The target is a cold-shock protein from Nocardia.

Target sequence: MPATAGEWRHGTVAWFNTEKGFGYLEPDDRTSPVFVDFRAIDTRGYKTLRPGQAVVFTTTITDRGPEAATVRPYPRPGTSGR

Starting antibody Fv, numbered sequentially along each chain: VH: QVQLQESGPGLVKPSETLSLTCTVSGFSDDFYSDHWVRQAPGKGLEWLGVIYPGGVTRYNTPFTSRLTISVDTSKNQFSLKLSSVTAADTAVYYCARGDPTTIYHWGQGTLVTVSS VL: EIVLTQSPDFQSVTPKEKVTITCRASQSVESYLHWYQQKPDQSPKLLIKHASTLESGIPSRFSGSGSGTDFTLTINSLEAEDAATYYCQQSYRYPYTFGQGTKLEIK

Structure prediction before any mutation:
């Protein structure tokens, strides 16, 4: 089964602390930043993110606000060749 | 306990740059957001902007061309520069710290008067 | 940007009474609505976060409710020290915005 039922959202990585394994995502719709823990990073290699990196993610709601359930790198369409 | 204190000149001439520093002391998480909020005399609160760890900023729309928020982690400080000030920028300026969605701690505020 | 409209602007109240202050958002802010108290000549203080969560150290006579666009701050059995201006604030979408404030005075 896929992760939680949340809709996939576009955003960018605002910052990420690779030593502590957490950071924030900035949604493209300019809603509040979304906390991301390295365990939510759905990649095949080392679980890290870079500031400015384009991503897609799902959100879960916690008592501290929104947190990412799953995050994937997602190059935006049309950036190549422009 | 986290404490915040604003510092800077209380009087600034029109057209010049208002510059304030907020010094943070006490224990805090690595996971915070630092804000500037102002209050004109007798008026309500106006959010100016925020800076996050890593240096990402967001500014309130009227201020995007005049406002700079920056951080100096080695000194536990963050700062505000507001260029091209007018009398309309006269206010009490508060620095504040929170998490991405909530402001928990406020400084005591400092009055800045813009006058010739 | 999201406009927050508080009601009433001003209220003079007797100690021990129940006070209700409302905040209406121009569009949904979900539960990202917070309440602050500002006593005369003081900085704001967080009372309620995320619509209904009481901040540590705040007396239990304060409570918050609502979601979406309509929110309420309630003070059960008002005390003299509650004389202050109360602000709602949304953190759902940039720019963050405050309501215009509600001033409570004690008779």
């Amino acid at each position: 089964m896929p992760a939680t039922a949340g809709e996939w959202r576009h955003g960018t990585v605002a910052w990420f602390n690779t030593e502590k394994g957490f950071g924030y995502l900035e949604p493209d719709d300019r809603t509040s930043p979304v906390f991301v823990d390295f365990r939510a990073i759905d990649t095949r290699g080392y679980k890290t993110l870079r500031p400015g990196q384009a991503v897609v993610f799902t959100t879960t709601i916690t008592d501290r606000g929104p947190e990412a359930a799953t995050v994937r790198p997602y190059p935006r369409p049309g950036t190549s060749g422009r | 306990q986290v404490q915040l204190q604003e510092s800077g000149p209380g009087l600034v001439k029109p057209s010049e740059t208002l510059s304030l520093t907020c010094t943070v002391s006490g224990f805090s998480d690595d996971f915070y957001s630092d804000h500037w909020v102002r209050q004109a005399p007798g008026k309500g609160l106006e959010w100016l902007g925020v800076i996050y760890p890593g240096g990402v900023t967001r500014y309130n729309t009227p201020f995007t061309s005049r406002l700079t928020i920056s951080v100096d982690t080695s000194k536990n400080q963050f700062s505000l520069k507001l260029s091209s000030v007018t009398a309309a920028d006269t206010a009490v300026y508060y620095c504040a710290r929170g998490d991405p969605t909530t402001i928990y701690h406020w400084g005591q505020g400092t009055l800045v008067t813009v006058s010739s | 940007e999201i406009v927050l409209t508080q009601s009433p602007d001003f209220q003079s109240v007797t100690p021990k009474e129940k006070v209700t202050i409302t905040c209406r958002a121009s569009q949904s802010v979900e539960s990202y609505l917070h309440w602050y108290q500002q006593k005369p000549d003081q900085s704001p203080k967080l009372l309620i976060k995320h619509a209904s969560t009481l901040e540590s150290g705040i007396p239990s006579r304060f409570s918050g409710s609502g979601s979406g666009t309509d929110f309420t701050l309630t003070i059960n059995s008002l005390e003299a020290e509650d004389a202050a201006t109360y602000y709602c604030q949304q953190s759902y979408r940039y720019p963050y915005t405050f309501g215009q404030g509600t001033k409570l005075e004690i008779k």

All structures and binding effects here are computed predictions rather than measurements.

## Step 1: light-chain 96

Relative to the starting design, would light-chain Y96P be expected to raise or lower binding?

Prediction: Lower it sharply, most likely. This CDR-L3 tyrosine only grazes target S32 and P33, yet with proline the antibody cannot be placed reliably. Proline may distort the loop or remove support that an aromatic ring provides.

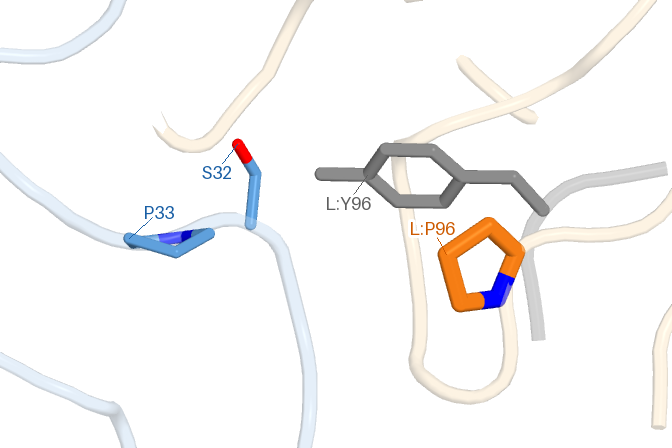
Light-chain Y96P near target S32 and P33, with the old side chain gray, the new one orange and target residues blue. These views use one predicted model apiece and draw its polar contacts as dashes; the discussion ignores those that don't recur across predictions.

## Step 2: light-chain 93 and 94

Would ordering light-chain R93S + Y94E give me a better predicted binder?

Prediction: No, a far worse one. Light-chain R93 and Y94 hydrogen-bond to the backbone of target D29 and R30, respectively, and no dependable complex emerges after the swap. Added negative charge near target E26 and D29 could be unfavorable, but neither change can be singled out.

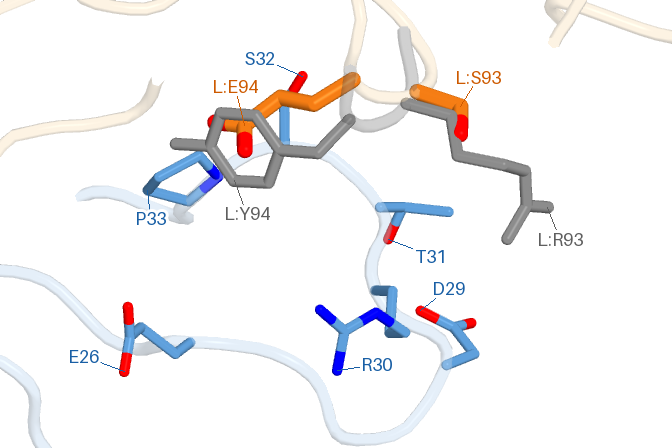
Light-chain R93S + Y94E beside target E26 and D29 through P33.

## Step 3: light-chain 32

Does light-chain Y32F make the modelled association less stable?

Prediction: No, stability is about the same. Either ring rests against target P66, so the hydroxyl of this CDR-L1 tyrosine seems dispensable. Tyrosine stays.

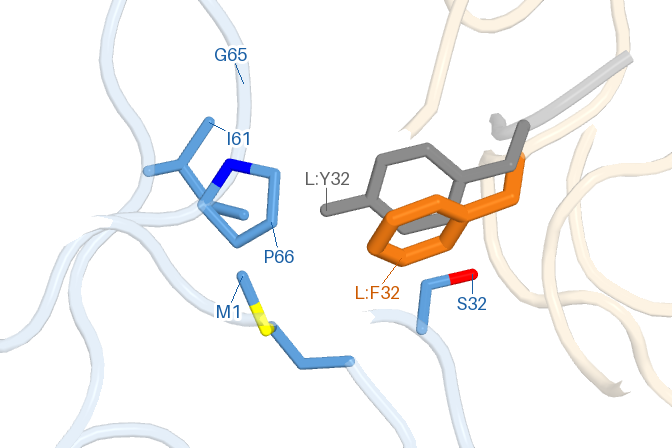
Light-chain Y32F near target I61 and P66.

## Step 4: light-chain 93

Would light-chain R93W be expected to raise or lower binding?

Prediction: Lower it greatly, most likely. Arginine bonds to the backbone of target D29, whereas tryptophan leaves the binding arrangement uncertain. Its bulky double ring may fit poorly beside this target loop.

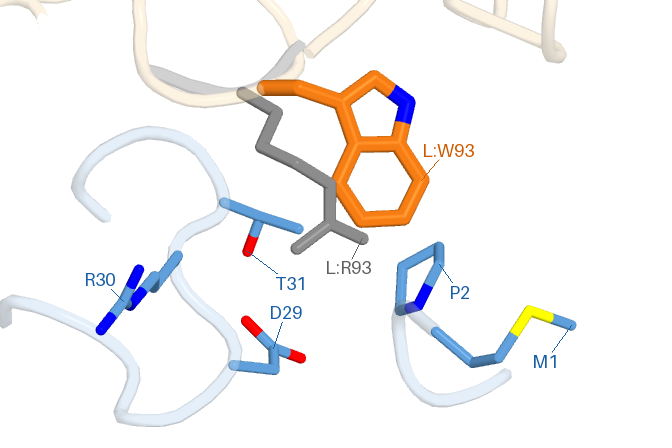
Light-chain R93W beside target D29, R30 and T31.

## Step 5: light-chain 92

Would light-chain Y92H give me a better predicted binder?

Prediction: No, an equivalent one. Histidine keeps the backbone-to-backbone hydrogen bond with target S32 but loses a second bond there and the packing on target T31. Elsewhere, contact with target A14 disappears, while new packing on target I61 and P66 may compensate.

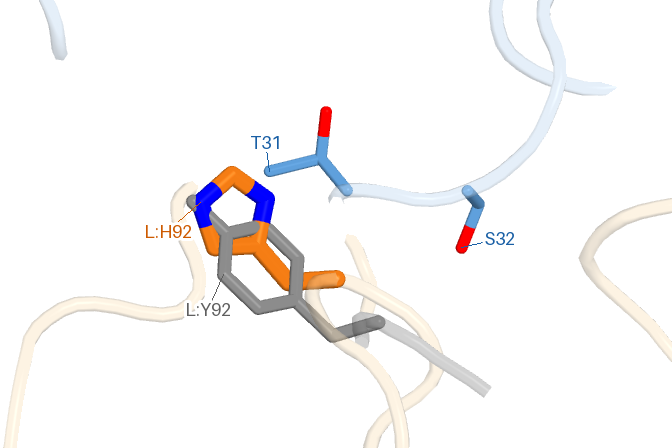
Light-chain Y92H beside target T31 and S32.

## Step 6: both CDR3 loops

Does heavy-chain P100V + light-chain R93W make the modelled association less stable?

Prediction: Yes, it becomes less stable. The proline lies against target Y24 and P33 and the arginine bonds to target D29, but their replacements cannot be located with confidence. Tryptophan, harmful alone, is the likelier cause. The starting design remains the running best.

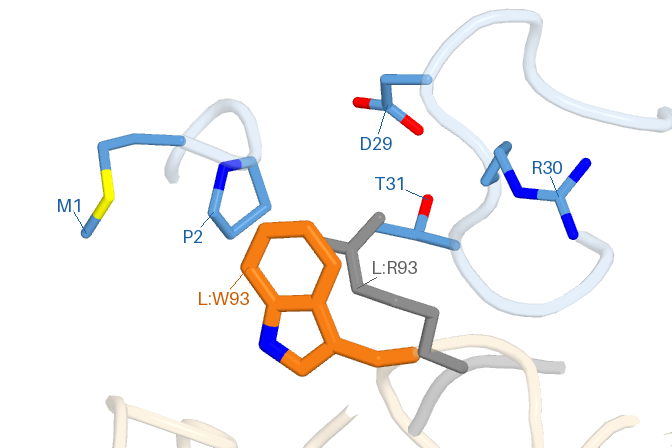
Light-chain R93W near target D29, R30 and T31.

## Step 7: heavy-chain 53 and 100

Relative to the running best, would heavy-chain P53V + P100L be expected to raise or lower binding?

Prediction: Raise it, most likely. In CDR-H2, valine still packs on target W15, while its backbone hydrogen bond moves from that residue to target Y24. In CDR-H3, leucine keeps target Y24 and P33 and reaches F35, which heavy-chain F31 releases. Branched hydrophobic side chains plausibly suit these aromatic strands, though the credit cannot be divided. Both changes carry forward.

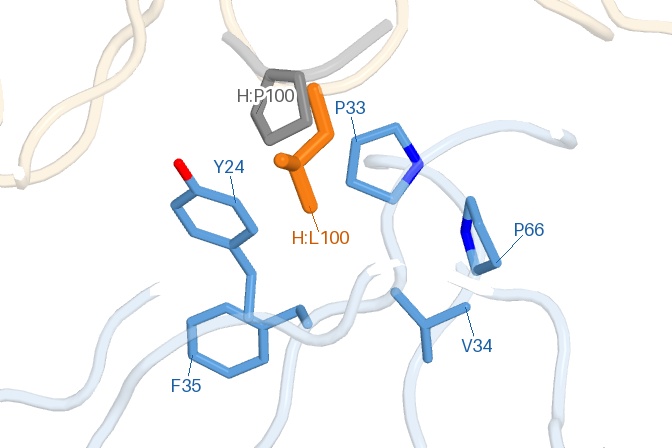
Heavy-chain P100L against target Y24, P33 and F35.

## Step 8: heavy-chain 54

Would ordering heavy-chain G54L give me a better predicted binder?

Prediction: No, a much worse one. Glycine just brushes target W15, and leucine yields no trustworthy arrangement. CDR-H2 may need glycine's small size or unusual backbone angles here.

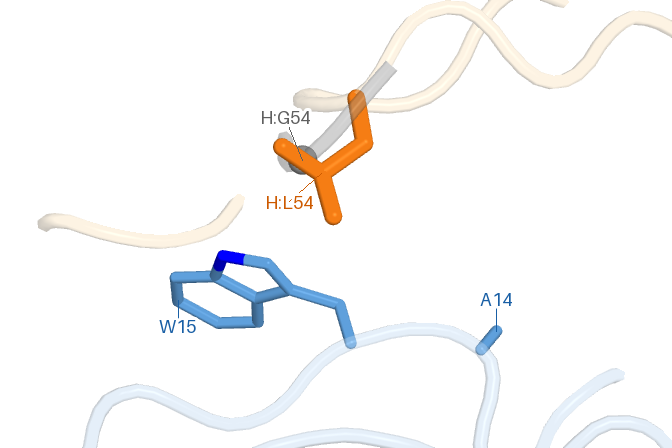
Heavy-chain G54L near target A14 and W15.

## Step 9: light-chain 94

Does light-chain Y94E make the modelled association less stable?

Prediction: No, stability is about the same. Tyrosine hydrogen-bonds to target E26 and R30 and packs on target P33, while glutamate merely skims R30. The contacts do not explain why this costs so little. Tyrosine stays.

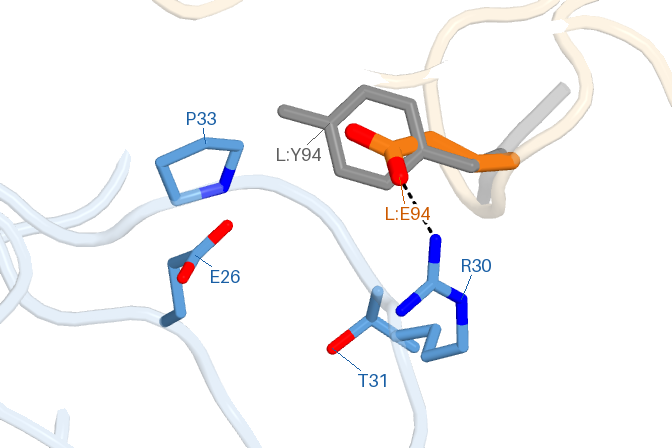
Light-chain Y94E near target E26, R30 and P33.

## Step 10: light-chain 93

Would light-chain R93H be expected to raise or lower binding?

Prediction: Neither; it would likely leave binding unchanged. Histidine preserves the bond to the backbone of target D29 and adds packing on target R30, suggesting that a full positive charge is unnecessary. Arginine is retained.

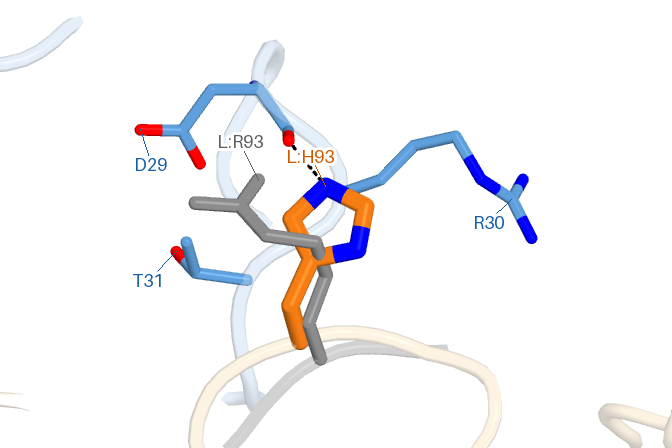
Light-chain R93H beside target D29, R30 and T31.

## Step 11: light-chain 96

Would light-chain Y96W give me a better predicted binder than I have now?

Prediction: Yes, a better one. Tyrosine grazes target S32 and P33, tryptophan grazes only S32, and heavy-chain F31 loses target F22, so the contacts do not explain the gain. A larger ring might brace CDR-L3, which would also fit the result with proline. Tryptophan joins the running best.

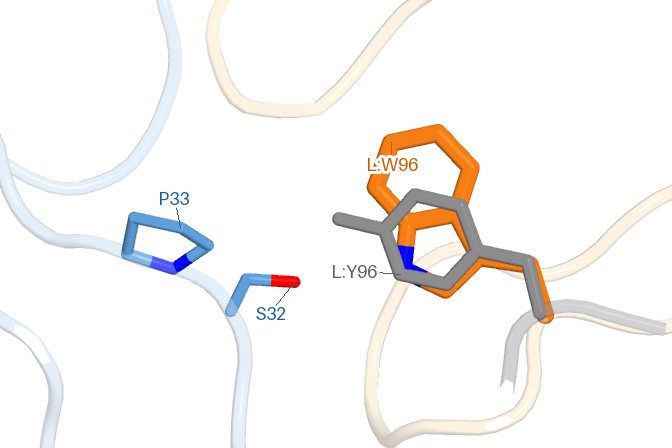
Light-chain Y96W near target S32 and P33.

## Step 12: heavy-chain 31 and light-chain 93

Does heavy-chain F31Y + light-chain R93Y make the modelled association less stable?

Prediction: No, it is about as stable. The CDR-H1 ring shifts from target W15 and Y24 to F22 and F35. The light-chain position exchanges its bond to target D29 for packing on target T31. These look like even trades, and neither is kept.

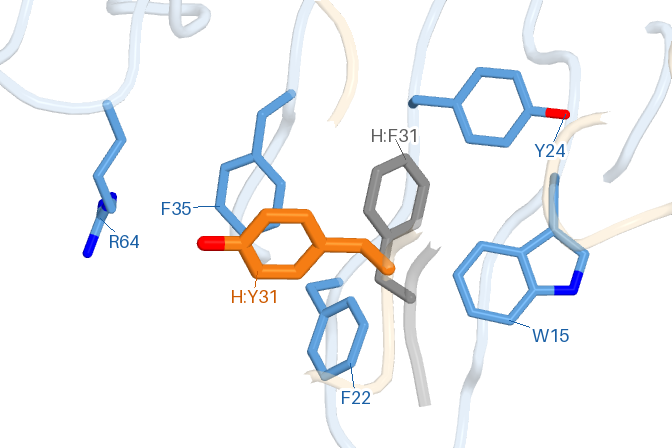
Heavy-chain F31Y among target W15, F22, Y24 and F35.

## Step 13: heavy-chain 31

Would heavy-chain F31I be expected to raise or lower binding?

Prediction: Raise it, most likely. Phenylalanine meets target W15 and Y24, while isoleucine nestles against target W15, F22, G23 and F35. Heavy-chain V56 picks up contact with target Y24. A compact, branched side chain seems to fit among these rings better than another ring does. Isoleucine carries forward.

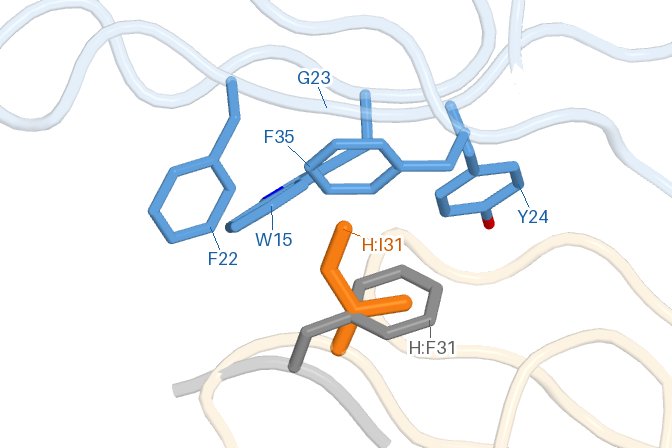
Heavy-chain F31I among target W15, F22, G23, Y24 and F35.

## Step 14: light-chain 31

Would ordering light-chain S31T give me a better predicted binder?

Prediction: No, an equivalent one. Neither residue makes lasting contact with the target, so the extra methyl group probably has little to do. Serine stays.

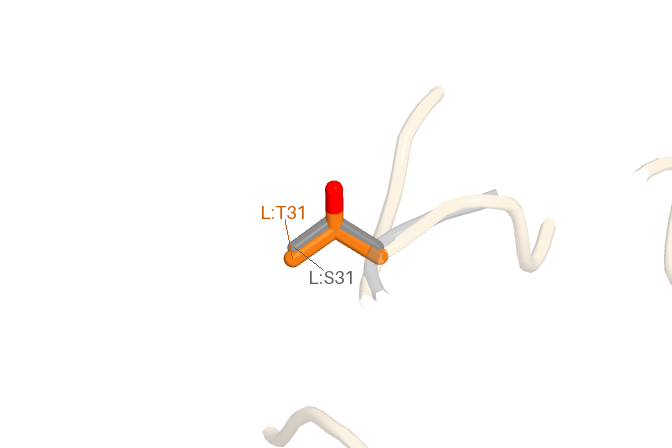
Light-chain S31T, with no target residue close enough to show.

## Step 15: CDR-H1, H2 and L3

Does heavy-chain D30T + Y52F with light-chain Y92V + R93H make the modelled association less stable?

Prediction: Yes, far less stable. Heavy-chain T30 loses the salt bridge to target K20 and packing on target K20 and F22, while heavy-chain F52 keeps the tyrosine's contacts. CDR-L3 loses packing on target T31 and hydrogen bonds to target D29 and R30. The missing salt bridge is a plausible cause, but it is not tested alone.

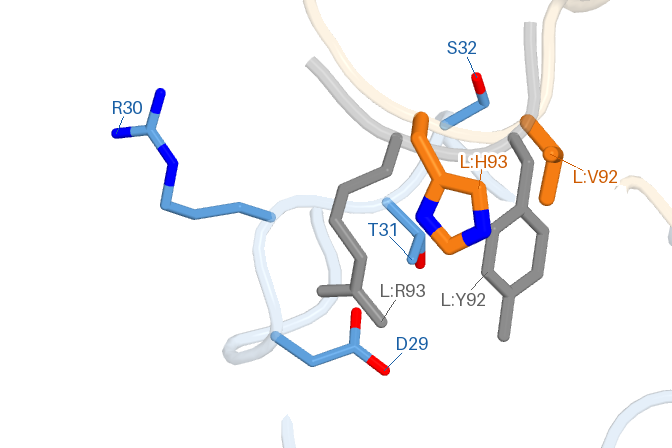
Light-chain Y92V + R93H along target D29 through S32.

## Step 16: the heavy-chain loops and CDR-L1

Would heavy-chain I31F + V53H + L100I with light-chain Y32G be expected to raise or lower binding?

Prediction: Lower it, most likely. Heavy-chain F31 trades target F22, G23 and F35 for Y24, reversing an earlier improvement. Heavy-chain H53 and I100 stop packing on target Y24, I100 also loses target V34, and light-chain G32 cannot reach target P66. Thinner hydrophobic packing probably accounts for the decline.

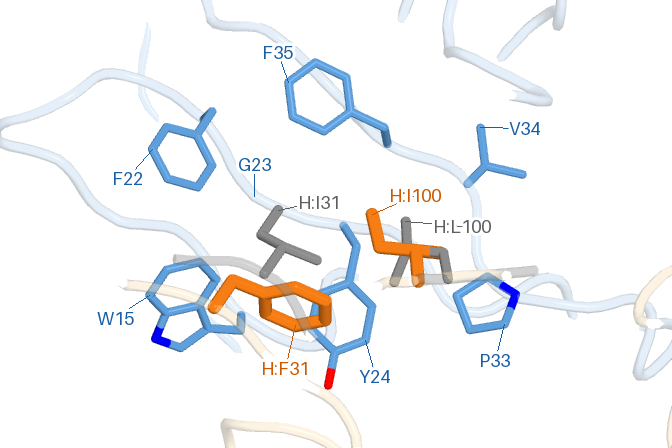
Heavy-chain I31F + L100I near target W15, F22, Y24 and F35.

## Step 17: CDR-H3 and L1

Would heavy-chain T101V with light-chain E30S + S31T + Y32L give me a better predicted binder?

Prediction: Yes, a better one. Heavy-chain V101 and light-chain L32 rest on target P66 as their predecessors do, and light-chain S30 and T31 now brush target I61. Heavy-chain L100 slips off target V34. Shedding hydroxyls and a charge may suit the nonpolar patch around target P66, although no single change can be credited. All four carry forward.

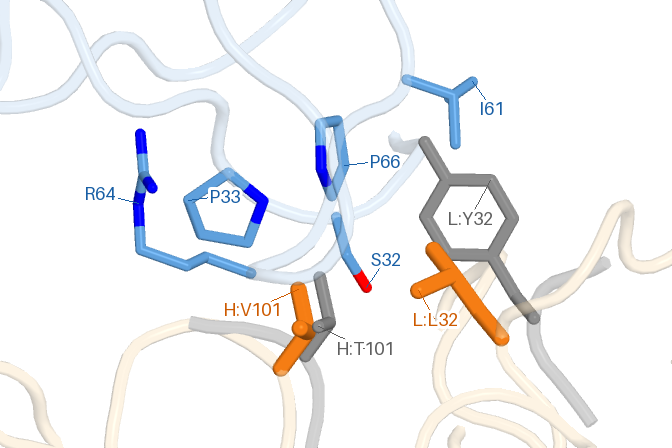
Heavy-chain T101V + light-chain Y32L near target I61 and P66.

## Step 18: CDR-H1, H3 and L1

Does heavy-chain I31F + L100F + V101G with light-chain T31K make the modelled association less stable?

Prediction: Yes, much less stable. Heavy-chain F31 packs only on target Y24, heavy-chain G101 loses target P66, and light-chain K31 leaves target I61. Heavy-chain F100 retains leucine's contacts and adds a backbone bond to target S32, while light-chain S91 loses its own. The lost packing probably outweighs the gains.

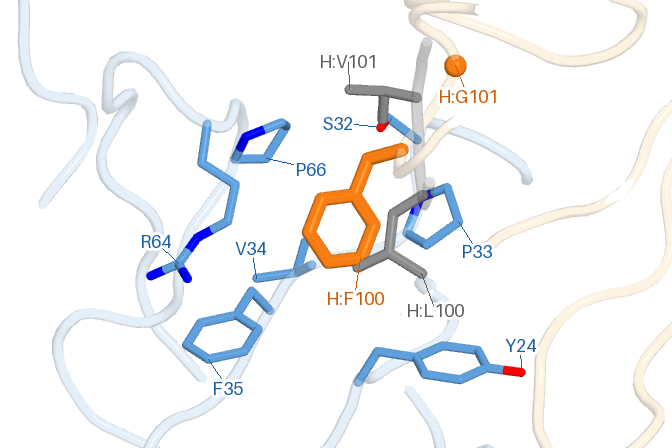
Heavy-chain L100F + V101G near target Y24, S32, F35 and P66.

## What the predictions favor

The overall best design carries heavy-chain F31I + P53V + P100L + T101V and light-chain E30S + S31T + Y32L + Y96W. It is predicted to bind far better than the start.

Final sequence: VH: QVQLQESGPGLVKPSETLSLTCTVSGFSDDIYSDHWVRQAPGKGLEWLGVIYVGGVTRYNTPFTSRLTISVDTSKNQFSLKLSSVTAADTAVYYCARGDLVTIYHWGQGTLVTVSS VL: EIVLTQSPDFQSVTPKEKVTITCRASQSVSTLLHWYQQKPDQSPKLLIKHASTLESGIPSRFSGSGSGTDFTLTINSLEAEDAATYYCQQSYRYPWTFGQGTKLEIK

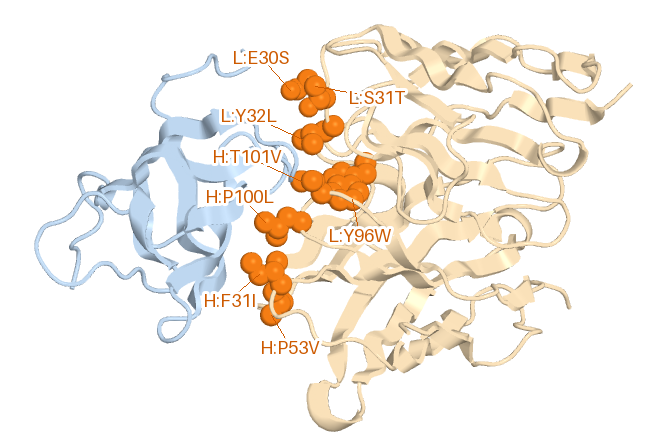
The final complex, with the target pale blue, the binder pale orange and side chains that differ from the start as orange spheres.

Against target W15, F22, Y24 and F35, the predictions favor branched hydrophobic side chains: isoleucine at heavy-chain 31 and, tested together, valine at 53 and leucine at 100. Heavy-chain V101 and light-chain L32 give target P66 similar nonpolar cover. Heavy-chain D30 and R58 form salt bridges with target K20 and E26, though neither is probed alone.

Light-chain 91 to 94 hold the target loop from D29 to S32, largely through hydrogen bonds involving backbone, and accept several substitutions. Light-chain 96 does best with tryptophan, which hydrogen-bonds to target S32 in the final model.

The predictions argue against proline at light-chain 96, tryptophan at light-chain 93 and leucine in place of heavy-chain G54. They also disfavor combinations that strip packing from target P66 and the aromatic strands, or that remove the salt bridge to target K20 while loosening CDR-L3.